# Mutating an antibody Fv against an elongation factor Tu GTP binding domain protein

The target is an elongation factor Tu GTP binding domain protein from Actinomycetes, possibly a single domain of it: MNLSAKTGWHTNRLADAMRKALSSWDQRVPTGKLNAFLGQLQSAHPHPLRGGKQARILFATQASTRPPRFVIFATGFLEHGYRRFIERSLREEFGFEGTPLQISVTVREKRRR

The starting Fv: VH: EVQLQQSGPVLVKPGASVKISCKASGYTFSGGAMHWVRQSNGKSLEWIGRIFVANLGTSYKHNFKDKASLTVDKSSSTAYMELHSLTSEDSAVYYCARLRPGYWGQGTTLTVSS VL: QAVVTQESALTTSPGETVTLTCRSSTGAVADGYDANWVQEKPDHLFTGLIAGNVYRIPGVPARFSGSLIGDKAALTITGAQTEDEAIYFCALDDDILWVFGGGTKLTVL

Predicted structure:
């Protein structure tokens, strides 16, 4: 993007990009929709096996905005590639554009009975 | 089963506008993006843009920003693309697609003929 | 804007393993892109195969796999079948825009 005080077109393009970022920056996803989506996502695309074990997402919530921050509770560590996949899938599903998404994973292994 | 059903083929004269519909079924049309892609002269695919269903935000490839306008109607689970100021160069097959996870409509053939 | 480059054509035989590649003009695919793979069969039948570099779309046969190799994305068909004869497109997503490659015509003889 080329900034120029002499042309409104370039200034308008920067303003448009800022408006999109600010809209995404404030967006909050209801917890029910978030968990339904992540459930469908991991059902279709399970985490890779690691040492014979497969991490699973148990629950997630959007903890804050500005920037959007998601806390994911999982049965094991999520690989970097899978975290990036979750991030981009969240952007596509909920329309986060032009803002960083913060994703933190809290490992909480639920014992099998 | 996910299905994206597009409106039928269109023949118009240069300068016209056209609106192509894409009705989604087999999933809840409350999130995700509807992407629009065209295929000209056989092989090449061009990404036109997308509309996010959740917040109605749109993004366009630069050369389509003044050519295409994307909307959705959530109540009918239908996405729309309006194409403006058509020329013969716009003759192509136009697809709606949910590119994650990769579901495509059947295509809408647009012919712009003088 | 990135130019996405794929082999224009490849030939393989039933039972063989074939790898299709996808390159960005602006840098390594791993550096800021996700690669997505789509199959086009006759009469404009498009089917998604791979999303997010490696994640097979539900219902896609296990012989299709995605990977990143060096600076490129790759689609590997392990044990190609005659019905795999098709055009394969790579689409790169940088969170802002999507760019399609020119497609690879795969012939299975």
């Amino acid at each position: 993007m080329n900034l120029s005080a002499k042309t409104g077109w370039h200034t308008n393009r920067l303003a448009d990009a800022m408006r999109k970022a600010l809209s995404s920056w404030d967006q909050r996803v209801p917890t029910g929709k978030l968990n339904a989506f992540l459930g469908q996502l991991q059902s279709a695309h399970p985490h890779p096996l690691r040492g014979g074990k497969q991490a699973r997402i148990l629950f997630a919530t959007q903890a804050s905005t500005r920037p959007p921050r998601f806390v994911i509770f999982a049965t094991g560590f999520l690989e970097h590639g899978y975290r990036r996949f979750i991030e981009r899938s969240l952007r596509e599903e909920f329309g986060f554009e032009g803002t960083p998404l913060q994703i933190s994973v809290t490992v909480r292994e639920k014992r099998r009975r | 089963e996910v299905q994206l059903q597009q409106s039928g083929p269109v023949l118009v004269k240069p300068g016209a506008s056209v609106k192509i519909s894409c009705k989604a079924s087999g999933y809840t049309f409350s999130g995700g993006a509807m992407h629009w892609v065209r295929q000209s002269n056989g092989k090449s695919l061009e990404w036109i843009g997308r509309i996010f269903v959740a917040n109605l935000g749109t993004s366009y490839k630069h050369n389509f920003k003044d050519k295409a306008s994307l909307t959705v109607d959530k109540s009918s689970s239908t996405a729309y693309m309006e194409l403006h100021s058509l020329t013969s160069e716009d003759s192509a097959v136009y697809y709606c697609a949910r590119l994650r996870p990769g579901y495509w409509g059947q295509g809408t053939t647009l012919t712009v003929s003088s | 804007q990135a130019v996405v480059t794929q082999e224009s054509a490849l030939t393989t035989s039933p039972g063989e393993t074939v790898t299709l590649t996808c390159r960005s003009s602006t840098g390594a695919v791993a550096d800021g892109y996700d690669a997505n793979w789509v199959q086009e069969k006759p009469d404009h039948l498009f089917t998604g195969l791979i999303a997010g570099n490696v994640y097979r779309i539900p219902g896609v046969p296990a012989r299709f796999s995605g990977s990143l190799i060096g600076d490129k994305a790759a689609l590997t068909i392990t044990g190609a079948q005659t019905e795999d004869e098709a055009i394969y497109f790579c689409a790169l997503d940088d969170d802002i825009l999507w760019v399609f490659g020119g497609g690879t015509k795969l012939t299975v003889l």

Numbering runs sequentially along each chain. Antibody residues are marked heavy or light, and all others belong to the target.

The site centers on a helix carrying Arg84, Phe85, Arg88, Glu92 and Glu93, flanked by loops bearing His45 and Glu97. Initially, the heavy chain meets the three glutamates, while the light chain pairs aspartates with Arg88 and rests light Tyr55 against His45, Tyr82 and Phe85.

All structures and binding outcomes here are computed predictions, not measurements. Each mutant is built on and compared with the current lead, the best design so far.

## Heavy Ser59Phe and light Gly52Ala

This pair gives a large predicted loss. In the starting design, heavy Ser59 hydrogen-bonds to Glu97 and light Gly52 grazes Phe85. Phenylalanine cannot supply that bond, and both mutations add bulk, but the mutant cannot be placed reliably, so the cause is uncertain.

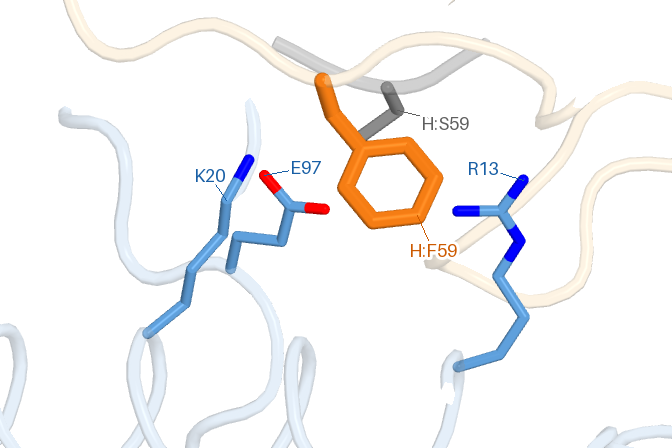
Heavy Ser59Phe, with the old side chain in gray, the new in orange, and target Arg13, Lys20 and Glu97 in blue. Here and below, any dashes link polar atoms that lie close in one sampled model; a bond that most other predictions lack is treated as absent in the text.

## Heavy Pro101Asp and light Asp95Gly

The modelled interaction gets stronger, and this mutant becomes the current lead. Light position 95 gives up a salt bridge to Arg88 and most of its packing against Arg88 and Arg91. Heavy position 101 has no consistent contact before or after. Nearby, heavy Arg100 gains packing against Arg88 and a hydrogen bond to Ser89, so the benefit may come indirectly from loop adjustment.

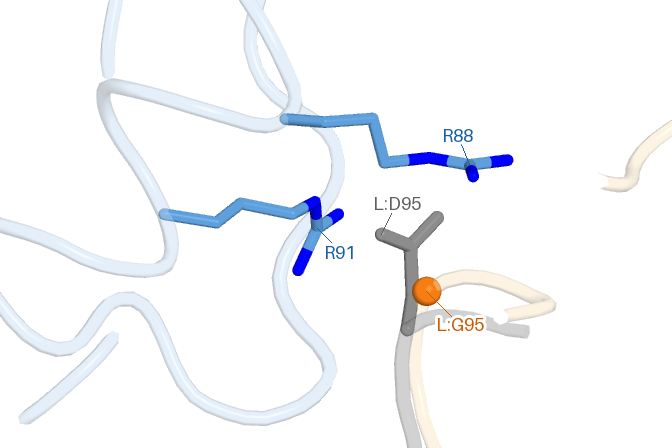
Light Asp95Gly beside target Arg88 and Arg91.

## Heavy Gly31Leu and heavy Gly57Arg

Together these mutations are expected to hurt, and neither is kept. Heavy Leu31 lies against Glu93 and Phe94, while heavy Arg57 forms new hydrogen bonds to Ser23 and Gln27. However, heavy Gly32 loses a bond to Glu93 and heavy Ala54 leaves Phe94. The new contacts apparently fail to repay those displaced.

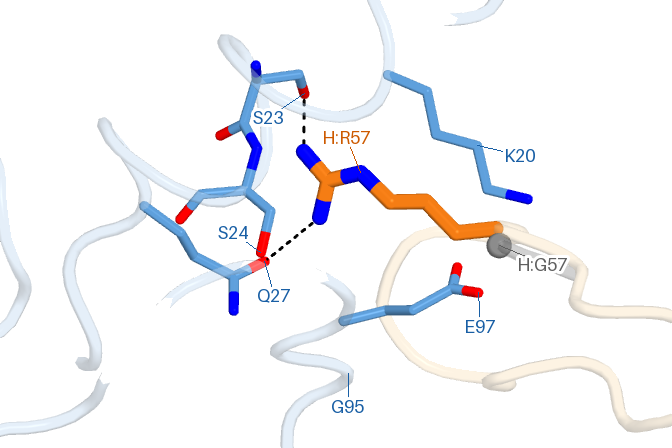
Heavy Gly57Arg with target Lys20, Ser23, Ser24, Gln27, Gly95 and Glu97.

## Heavy Phe52Tyr and heavy Gly57Leu

The result is a predicted gain, and both mutations carry forward. Heavy Tyr52 preserves the ring's packing against Glu92, Gly95 and Glu97 and adds a hydrogen bond to Glu97. Heavy Leu57 reaches Lys20, whose long aliphatic stem can suit a nonpolar neighbor. Either addition could be responsible.

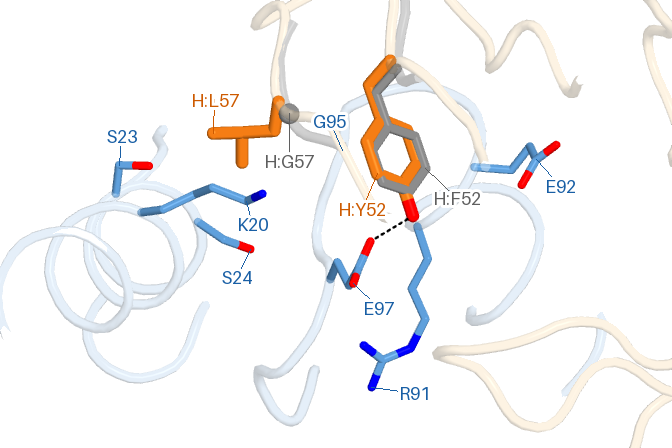
Heavy Phe52Tyr and heavy Gly57Leu among target residues including Lys20, Glu92, Gly95 and Glu97.

## Heavy Arg50Tyr and light Gly32Tyr

The modelled interaction gets much weaker, so the current lead stands. Heavy Arg50 forms a salt bridge with Glu97 that neutral tyrosine cannot reproduce. Light Gly32 bonds to Arg88 through its backbone, where a ring may fit poorly. Both explanations are tentative, since the mutant has no dependable pose.

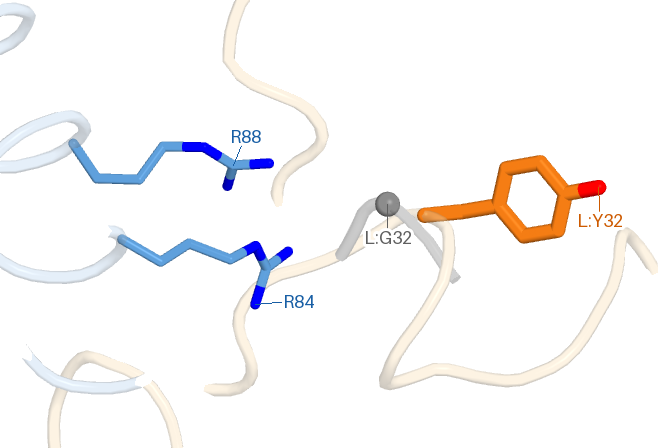
Light Gly32Tyr laid onto the earlier design's pose, near target Arg84 and Arg88.

## Heavy Gly32Leu and light Ile96Leu

A large predicted loss rules out this pair. Heavy Leu32 retains the backbone bonds to Glu93 and adds packing, and light position 96 still only brushes Glu97. These local contacts do not explain the loss. The cost may lie elsewhere: light Tyr33 loses its backbone bond to Arg84, and light Asp93 its salt bridge to Arg88.

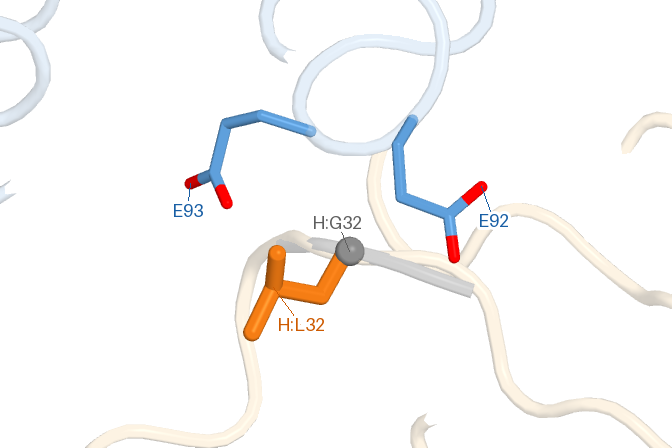
Heavy Gly32Leu beside target Glu92 and Glu93.

## Heavy Gly32Ile and heavy Ser59Leu

These mutations are expected to hurt badly and are dropped. No trustworthy pose emerges. Leucine removes the heavy Ser59 hydroxyl that bonds to Glu97, and branched isoleucine may strain the backbone where heavy Gly32 meets Glu93.

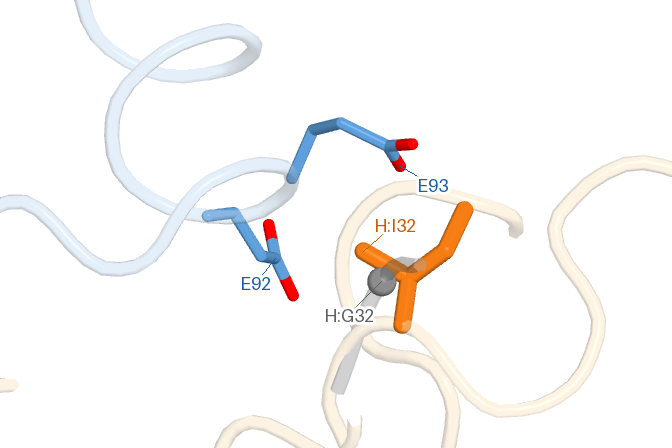
Heavy Gly32Ile with target Glu92 and Glu93.

## Heavy Tyr52Phe and heavy Ser59Asp

Predicted binding falls sharply, leaving the current lead in place. Heavy Phe52 keeps its packing but loses the hydrogen bond to Glu97. Heavy Asp59 replaces another bond to that glutamate with a nearby negative charge, which probably repels it. The salt bridge from light Asp93 to Arg88 also disappears.

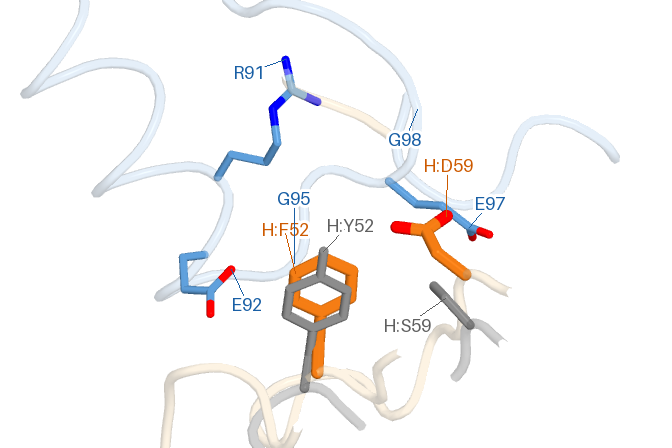
Heavy Tyr52Phe and heavy Ser59Asp with target Arg91, Glu92, Gly95, Glu97 and Gly98.

## Heavy Arg100Leu and light Val54Ser

This pair is expected to help and joins the current lead. Heavy Leu100 loses the bond to Ser89 but still packs against Arg88 and Glu92, plausibly sparing Arg88 a positive neighbor. Light Ser54 hydrogen-bonds to the Gly81 backbone, where valine made no lasting contact.

Light Asp34, light Ala51 and light Tyr55 also gain contacts with Arg84, Phe85 and His45, respectively, although some backbone bonds elsewhere are lost.

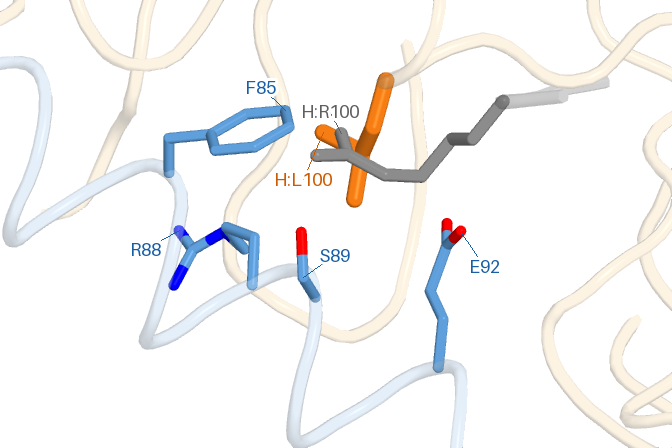
Heavy Arg100Leu amid target Phe85, Arg88, Ser89 and Glu92.

## Heavy Gly31Leu and heavy Leu99Ile

Predicted binding is essentially unchanged, so the current lead stays. Heavy Leu31 only skims Gln40 and Glu93, adding little to glycine's faint contact. Neither side chain at heavy position 99 engages the target consistently.

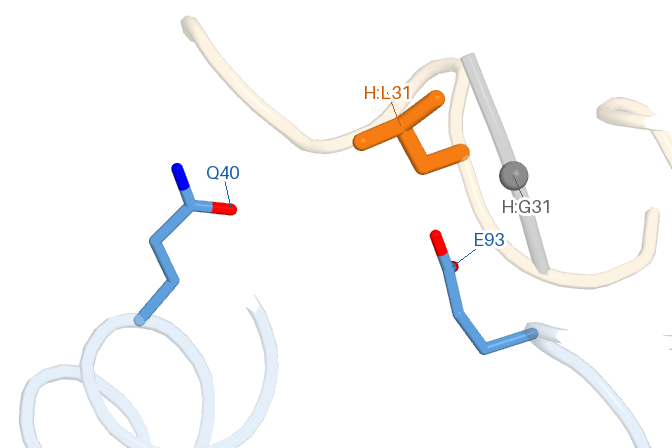
Heavy Gly31Leu near target Gln40 and Glu93.

## Light Asp34Arg and light Ala51Gly

The mutant shows a large predicted loss and is set aside. Light Asp34 forms salt bridges with both Arg84 and Arg88, so arginine there would likely turn attraction into repulsion. Glycine removes the light Ala51 methyl group that touches Phe85. Without a reliable mutant pose, this remains inference.

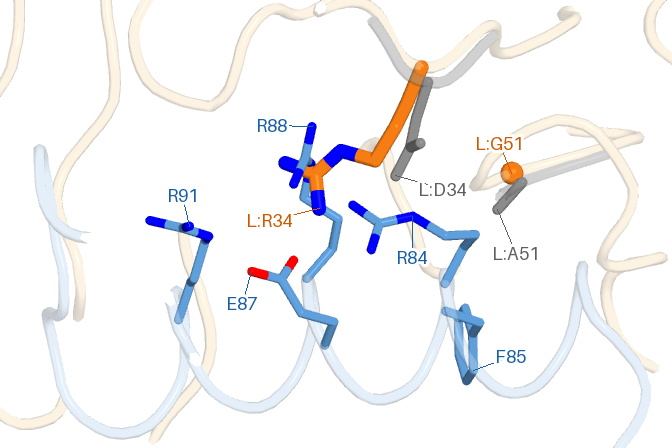
Light Asp34Arg and light Ala51Gly laid onto the earlier design's pose, with target Arg84, Phe85, Glu87, Arg88 and Arg91.

## Light Gly32Tyr and light Gly52His

Here the modelled interaction becomes far weaker, and neither mutation is retained. Light Tyr32 finds no stable partner. Light His52 presses against Phe85, where glycine sat close to His80, Gly81, Arg84 and Phe85. Light Asp34, light Ala51 and heavy Leu100 all lose packing against this helix, suggesting that added bulk disturbs a close fit.

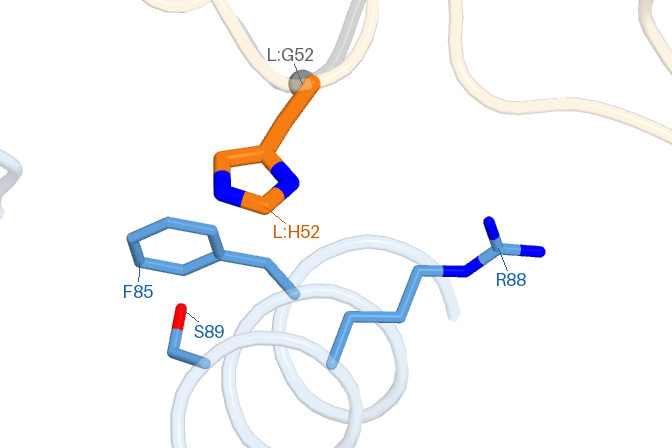
Light Gly52His with target Phe85, Arg88 and Ser89, the old binder laid onto the new pose.

## Heavy Asp101Arg and light Ile96Ser

A predicted loss follows, and the current lead holds. Heavy Asp101 by now rests against His45, whereas arginine merely grazes Gln40. Serine gives up the packing of light Ile96 against Glu97 and Gly98. Either loss could matter, as could the light-chain contacts lost at Arg84, Phe85 and His45.

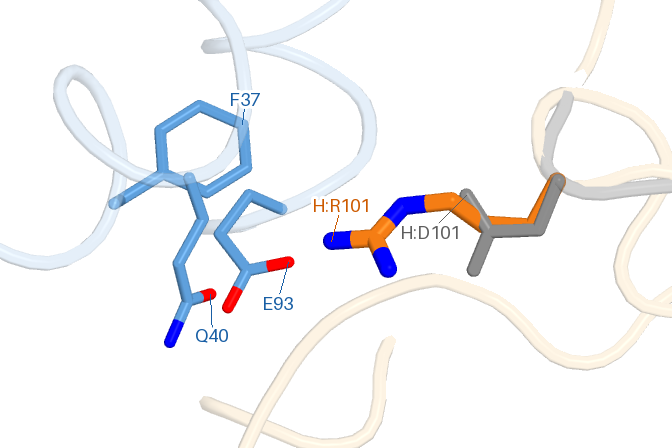
Heavy Asp101Arg with target Phe37, Gln40 and Glu93, the old binder laid onto the new pose.

## Heavy Leu100Gln and light Gly52Met

This combination is expected to hurt greatly and is discarded. Polar heavy Gln100 keeps contact with Glu92 but loses Arg88. Light Met52 extends to Phe85, Arg88 and Ser89, while the pose shifts and neighboring packing is lost. As with histidine, a large side chain at light position 52 may push the helix out of place.

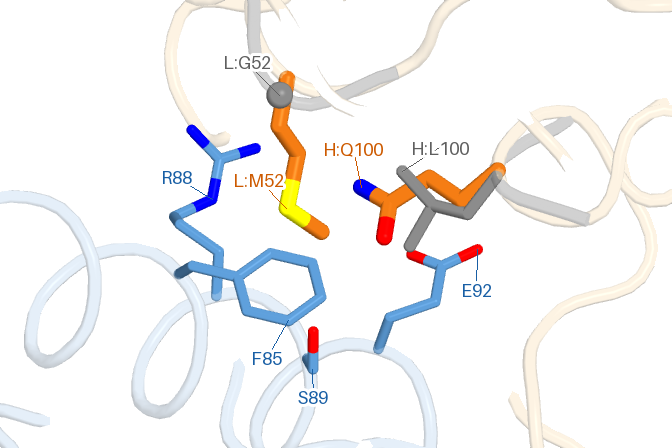
Light Gly52Met and heavy Leu100Gln with target Phe85, Arg88, Ser89 and Glu92, the old binder laid onto the new pose.

## Heavy Thr58Tyr and light Pro58Val

The predicted loss is large, so neither mutation carries forward. Heavy position 58 keeps its backbone bond to Lys20. Light Val58 contacts Ala44 where proline met His45, and light Tyr55 trades its bonds to the His45 and Pro46 backbones for one to that of Tyr82. Proline's rigidity may help position this loop.

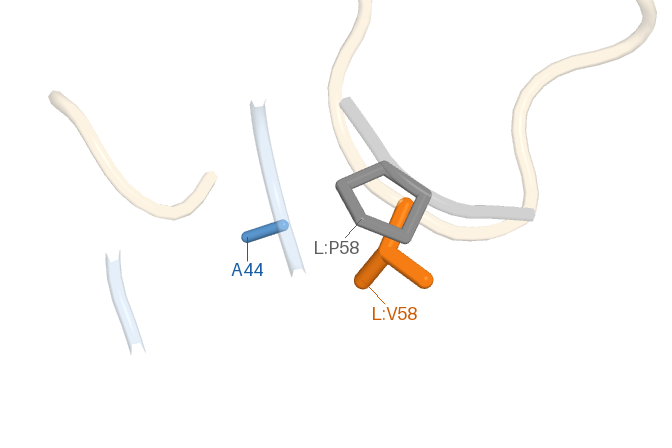
Light Pro58Val beside target Ala44, the old binder laid onto the new pose.

## The final design

The best design combines heavy Phe52Tyr, Gly57Leu, Arg100Leu and Pro101Asp with light Val54Ser and Asp95Gly. It shows a large predicted gain over the start, with a confidently modelled interface.

Its sequence: VH: EVQLQQSGPVLVKPGASVKISCKASGYTFSGGAMHWVRQSNGKSLEWIGRIYVANLLTSYKHNFKDKASLTVDKSSSTAYMELHSLTSEDSAVYYCARLLDGYWGQGTTLTVSS VL: QAVVTQESALTTSPGETVTLTCRSSTGAVADGYDANWVQEKPDHLFTGLIAGNSYRIPGVPARFSGSLIGDKAALTITGAQTEDEAIYFCALDDGILWVFGGGTKLTVL

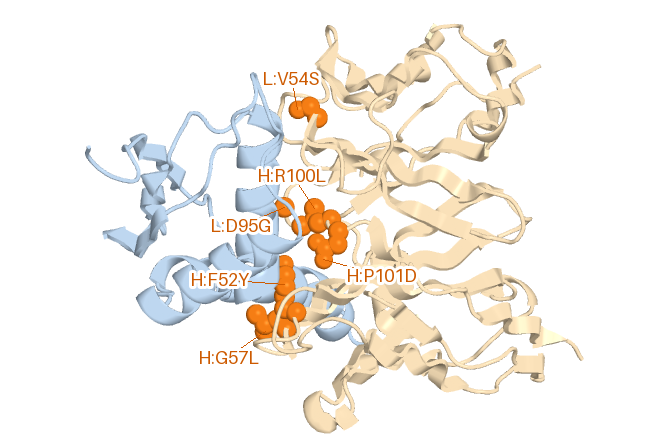
The final complex, with the target in pale blue, the binder in pale orange and side chains that differ from the start as orange spheres.

## What this target wants from a binder

Because the mutations come in pairs, single-position preferences are inferences.

At the target's glutamates, the predictions favor hydrogen-bond donors and complementary charge: heavy Arg50, Tyr52 and Ser59 around Glu97, heavy His35 at Glu92, and the backbone of heavy Gly32 at Glu93.

At Arg84 and Arg88, they favor acidic light Asp34 and Asp93, with nonpolar heavy Leu100 alongside. Not every salt bridge is needed, since light Asp95 can go.

Around Gly81, Phe85 and His45, they favor small residues at light Ala51 and Gly52, a hydroxyl at light Ser54, an aromatic ring at light Tyr55, and the retention of light Pro58.

The predictions argue against bulk at heavy position 32 or light positions 32 and 52, hydrophobic or acidic replacements for heavy Ser59, and positive charge facing Arg84 and Arg88. A new contact looks most promising when the existing fit against the central helix survives.